# Fitting a minibinder to a helix of tRNA(adenine(34)) deaminase

How does a small protein cover greasy side chains while accommodating the polar groups among them? This site on tRNA(adenine(34)) deaminase from Entomoplasmataceae poses that problem, with leucines and isoleucines sharing a helix with glutamine, aspartate and lysine.

Target sequence: MFKDSILKTQICLLTNDVPVYSCIFENNTIISEGVNNKEKELKVSGHAEINAINKAFKLLKTTNLKKYNLYTTLEPCEMCYQAIKQAKINKVYYLLENEKFGYKSKLSINEKSINLIKIENEFQKETYSKILNNFFQKNRQKNNN

Starting minibinder, 63 residues: MSAPEKADMLIEEFVNVVERNGGRLSRRDYRRLYRMFLKAGIDTGHKEIFMQIFDTAVHLLVQ

Predicted complex (target, then binder):
Amino acid sequence: MFKDSILKTQICLLTNDVPVYSCIFENNTIISEGVNNKEKELKVSGHAEINAINKAFKLLKTTNLKKYNLYTTLEPCEMCYQAIKQAKINKVYYLLENEKFGYKSKLSINEKSINLIKIENEFQKETYSKILNNFFQKNRQKNNN
Amino acid sequence: MSAPEKADMLIEEFVNVVERNGGRLSRRDYRRLYRMFLKAGIDTGHKEIFMQIFDTAVHLLVQ
């Protein structure tokens, strides 16, 4: 169901956005998709998760997504975690842990209303990790000094 | 067609080319994919990213 997600993250690179893909789904059916576009749109909320949620709101004509799940390639940051809660989503599947920003997510976890489920696939995790690390390496070179 | 639909069509076509040709890229397929890439609003300076997407598709889909 999610095999193209890693490829879709790379569209973010065209606009120097962090390569992240998310979708809203029910059972095995994708309802909506989003990629990170913060830099493209100049919006702090331009995260894949929020884009997928907002698109699902419009398509389904509701702001209550409790019947649906979210998949994202990267573990949500604190902002996206709170957006997911506001959308009433109870399950989130992710491929790669967000070590850099997971620390801030822990400060919000005391509420523990969302079930975060890690997808176990080492081949896909390694492939995606290389794409993400390469992006941050290039941006570190630009931002040093 | 909306911008998200264009991006999905591009990715689907990368997958189709890789599954059909096993990681070989004919001149005809290269030109067609590159034209689709440009029509998605991507300027000519992104050729390296185009090749990275193709190589990633080969890595993920060809064993």

The binder meets the site mainly through its first and third helices. Each mutant is made from the baseline, the best design so far, and compared with it. All structures and binding effects here are computed, and only experiments could confirm them.

## 1. What does I49V do?

I49V leaves predicted binding about the same and is not kept. In the binder's third helix, valine reaches target Leu13 and Leu14 just as isoleucine does, despite having one carbon fewer. Elsewhere, binder Asp8 loses its salt bridge to target Lys8.

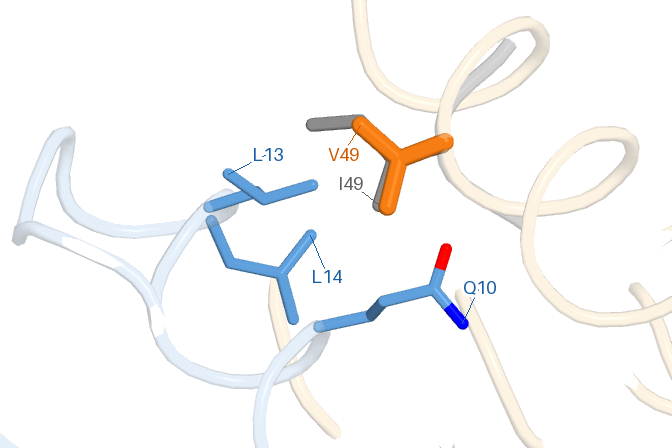
I49V is shown with the old side chain in gray, the new one in orange, and target Gln10, Leu13 and Leu14 in blue. Dashes in these pictures mark polar contacts in a single prediction; the text follows the consensus of the predictions, so the two can differ.

## 2. How does A57E fare?

A57E is predicted to bind more weakly, so alanine stays. Binder Ala57, in the third helix, rests against target Leu7. The mutant cannot be placed on the target with confidence, but a larger, charged side chain plausibly fits poorly against that leucine.

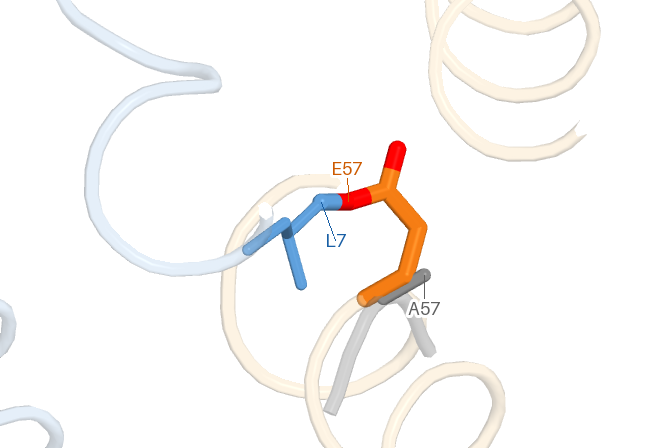
A57E is shown beside target Leu7.

## 3. What follows from D8Y?

D8Y is predicted to bind more tightly and becomes the baseline. In the binder's first helix, Asp8 forms a salt bridge with target Lys8 but lies near the negative charge of target Glu33. Tyrosine instead lies against target Lys8, Ile11, Glu33 and Val35. Broader contact and relief of repulsion probably outweigh the lost salt bridge.

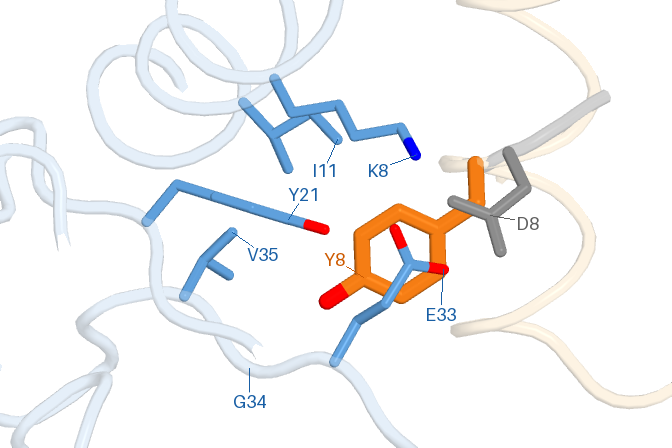
D8Y is shown among target residues including Lys8, Ile11, Glu33 and Val35.

## 4. Does F37Y change binding?

F37Y makes no clear predicted difference and is set aside. Either ring, projecting from the binder's second helix, touches target Leu14, and the added hydroxyl finds no new partner on the target.

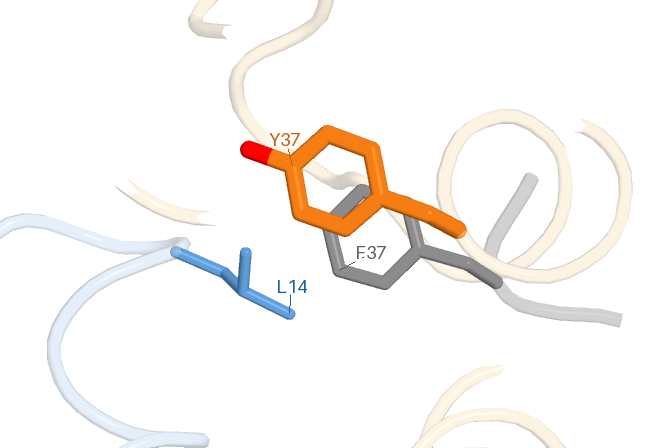
F37Y is shown with target Leu14.

## 5. What is the effect of I11W?

I11W is expected to be about neutral, so the baseline stands. Binder Ile11, in the first helix, contacts target Leu7, Lys8 and Ile11, and tryptophan trades the last of these for Asp4. Binder Ala3 and Phe50 gain contact with target Leu14, as does binder Leu60 with target Phe123. However, binder Ala7 leaves target Ile11, and binder Tyr8 leaves target Glu33 and Val35. The gains and losses may cancel.

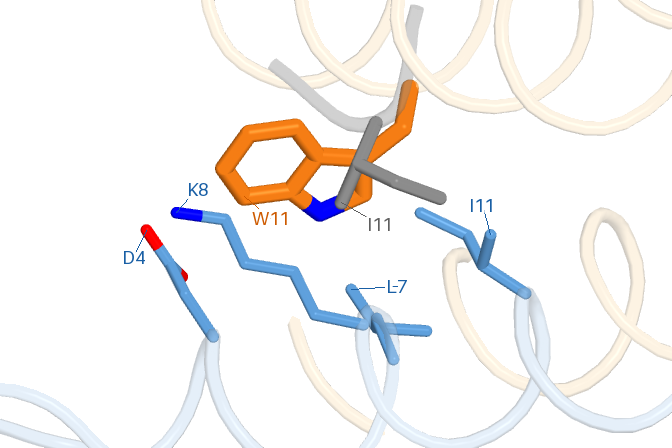
I11W is shown with target Asp4, Leu7, Lys8 and Ile11.

## 6. How does Y8K compare?

Y8K is predicted to bind far more weakly and is dropped. The new lysine forms a salt bridge with target Glu33 but gives up the ring's packing against target Lys8, Ile11, Glu33 and Val35. An ion pair seems a poor replacement for that coverage, and a positive charge near target Lys8 may add to the cost.

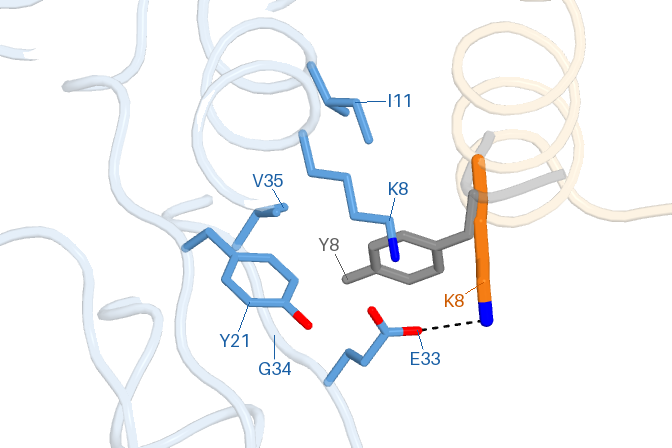
Y8K is shown among target residues including Lys8, Ile11, Glu33 and Val35.

## 7. What happens with A7V?

A7V is predicted to bind about as well as the baseline and is not adopted. Both side chains reach target Ile11 from the first helix, so the extra bulk adds no partner. Neighbouring binder Tyr8 loses touch with target Glu33.

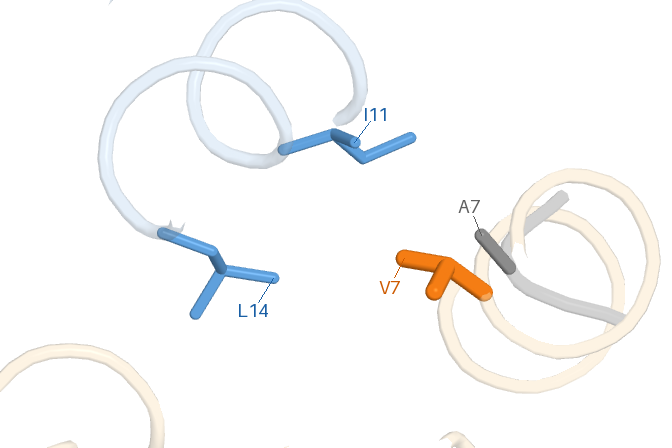
A7V is shown beside target Ile11 and Leu14.

## 8. What does T56S do?

T56S is predicted to bind far more tightly and joins D8Y in the baseline. In the third helix, serine keeps threonine's hydrogen bond to target Gln10 while shedding its packing against target Leu7 and Gln10.

The first helix's contacts change too. Binder Ala3 meets target Leu14, and binder Tyr8 exchanges its packing with target Glu33 and Val35 for a hydrogen bond to Glu33. Binder Ala7 leaves target Ile11, while binder Glu12 nears the similarly charged target Asp4. Removing a methyl group may let the binder settle better, though the contacts alone do not explain so large a gain.

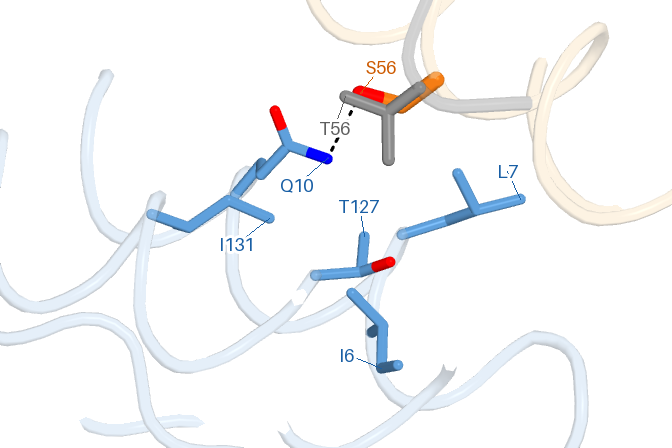
T56S is shown with target Ile6, Leu7, Gln10, Thr127 and Ile131.

## 9. How does Y8R fare?

Y8R is expected to hurt binding greatly, so tyrosine stays. Binder Tyr8 touches target Lys8 and Ile11 and hydrogen-bonds to Glu33, whereas arginine finds no lasting partner. The binder shifts, and its Glu12 loses a salt bridge to target Lys8 while moving away from Asp4 and Glu33. As with lysine, lost packing and positive charge are plausible causes.

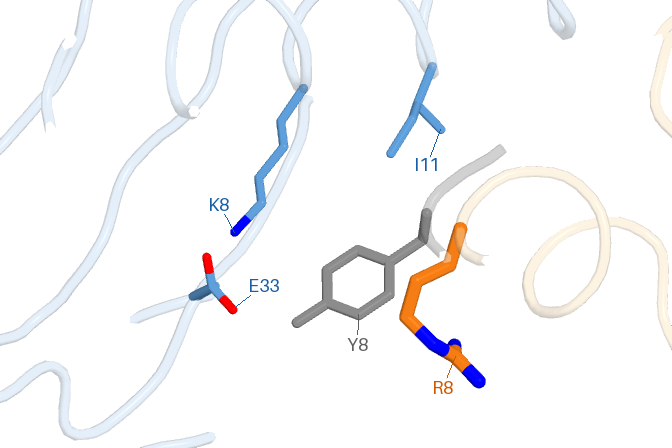
Y8R is shown with target Lys8, Ile11 and Glu33.

## 10. What comes of A3F?

A3F is predicted to bind more weakly and is discarded. Early in the first helix, binder Ala3 sits against target Leu14, which phenylalanine only grazes. Binder Pro4 gains contacts with target Ile11 and Lys40, suggesting that the ring fits poorly and nudges this end of the helix.

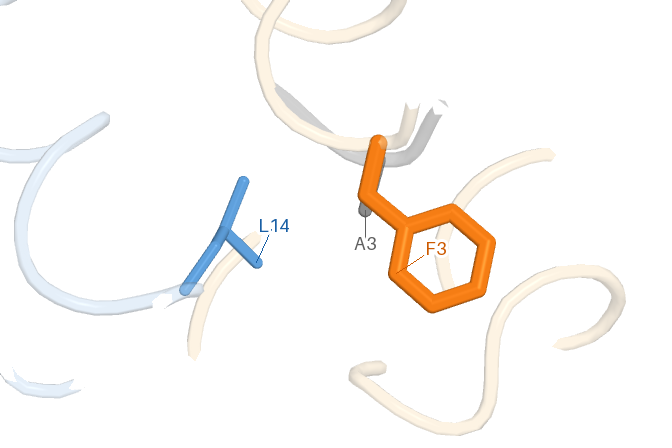
A3F is shown beside target Leu14.

## 11. Does L60M change binding?

Predicted binding holds roughly steady with L60M, and leucine is retained. From the third helix, binder Leu60 touches target Ile6, Leu7, Phe123 and Thr127. Methionine keeps all but Phe123, while binder Tyr8 gains packing against target Glu33. A hydrophobic side chain of similar size appears to serve equally well.

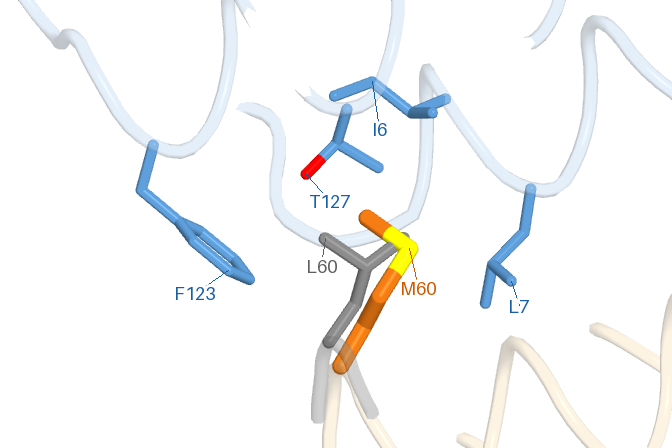
L60M is shown with target Ile6, Leu7, Phe123 and Thr127.

## 12. What is the effect of E12A?

E12A is expected neither to help nor to hurt, and is not kept. Binder Glu12, in the first helix, forms a salt bridge with target Lys8 but sits near the target's acidic Asp4 and Glu33. Alanine makes no persistent contact, so attraction and repulsion disappear together, perhaps in balance.

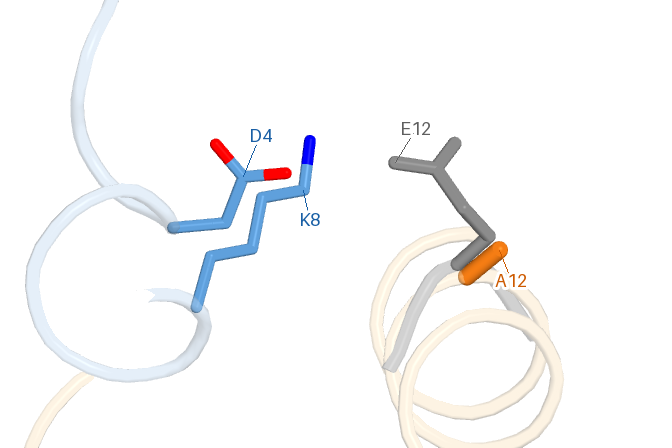
E12A is shown with target Asp4 and Lys8.

## 13. How does F50M compare?

F50M roughly matches the baseline in predicted binding and does not replace it. Both side chains meet target Leu14 from the third helix, suggesting that this contact does not require an aromatic ring.

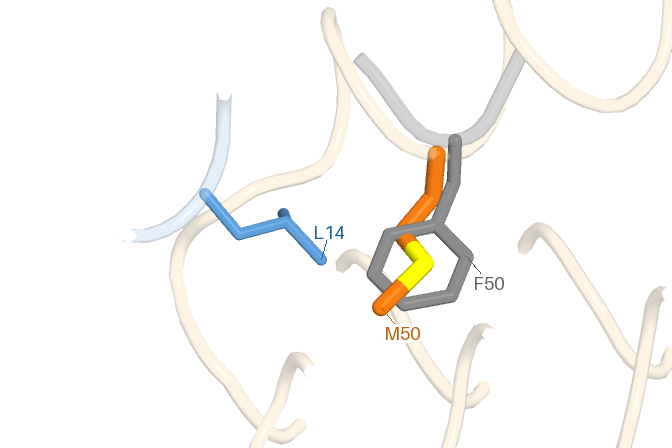
F50M is shown beside target Leu14.

## 14. What happens with P4I?

P4I brings no clear change in predicted binding, so proline remains. In the first helix, binder Pro4 only brushes target Ile11, Leu14 and Thr15. Isoleucine makes fuller contact with target Ile11 and Lys40, and binder Ala7 regains target Ile11. Possibly offsetting this, binder Tyr8 loses its hydrogen bond to target Glu33, and binder Glu12 parts from both target Lys8 and Asp4.

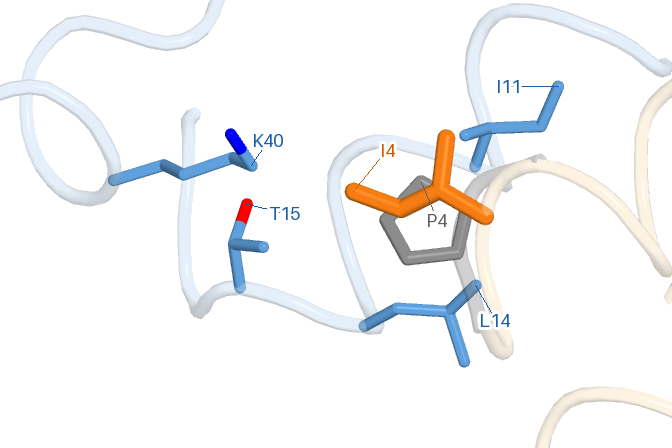
P4I is shown with target Ile11, Leu14, Thr15 and Lys40.

## 15. What follows from Y8E?

Y8E is predicted to bind about as tightly as the baseline and is not carried forward. Glutamate keeps contact with target Ile11 but loses tyrosine's contact with target Lys8 and its hydrogen bond to Glu33, now a neighbour of like charge. Binder Glu12 moves away from target Asp4. That relief and the retained Ile11 contact may compensate, though they do not fully explain the tolerance.

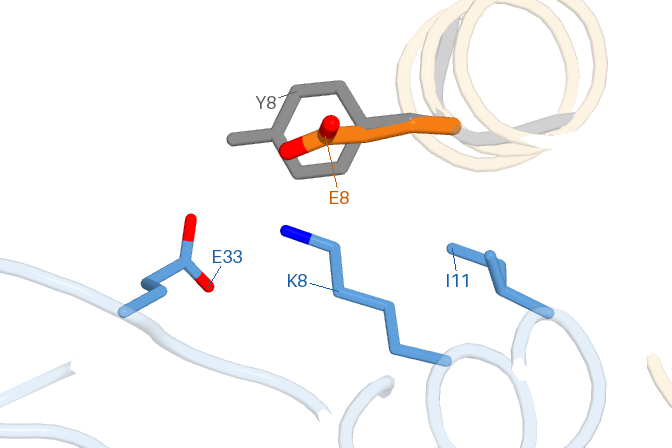
Y8E is shown with target Lys8, Ile11 and Glu33.

## 16. What does E48D do?

E48D leaves predicted binding essentially unchanged, and the baseline stands. Neither acid at this third-helix position holds a stable contact with the target, which probably explains why length matters little.

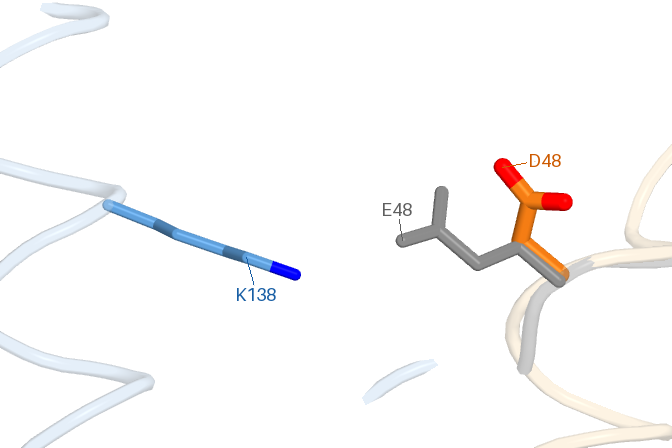
E48D is shown with target Lys138.

## What does this target want from a binder?

The best design is D8Y/T56S, predicted to bind far more tightly than the start, with a confidently modelled interface.

Final sequence: MSAPEKAYMLIEEFVNVVERNGGRLSRRDYRRLYRMFLKAGIDTGHKEIFMQIFDSAVHLLVQ

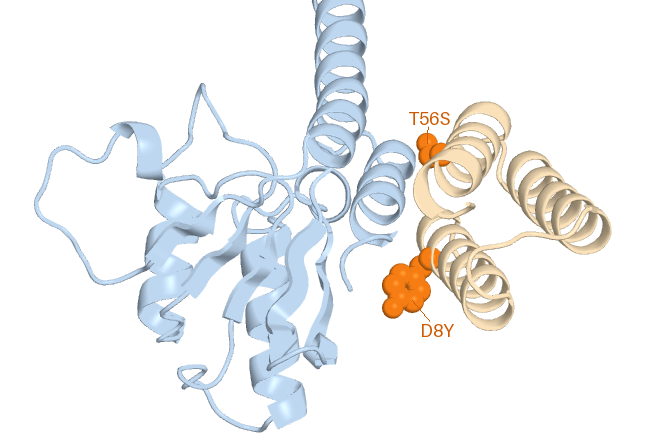
The final complex is shown with the target in pale blue, the binder in pale orange and the D8Y/T56S side chains as orange spheres.

The predictions favor largely nonpolar cover for the target's helix. Binder Ala3, His46, Ile49 and Phe50 surround target Leu14, while binder Ile11, Ala57, Leu60 and Leu61 cover target Leu7. Binder His59 and Leu60 extend the interface to target Phe123. Similar hydrophobic residues are tolerated at binder positions 49, 50 and 60, without clear gain.

Target Gln10 is met by binder Ile53 and by hydrogen bonds from Gln52 and Ser56, with serine strongly favored over threonine at 56. At binder position 8, the predictions favor tyrosine over aspartate and accept glutamate about as well as tyrosine, perhaps because both reach target Ile11. They argue against lysine or arginine at position 8, and for keeping alanine rather than phenylalanine at 3 or glutamate at 57.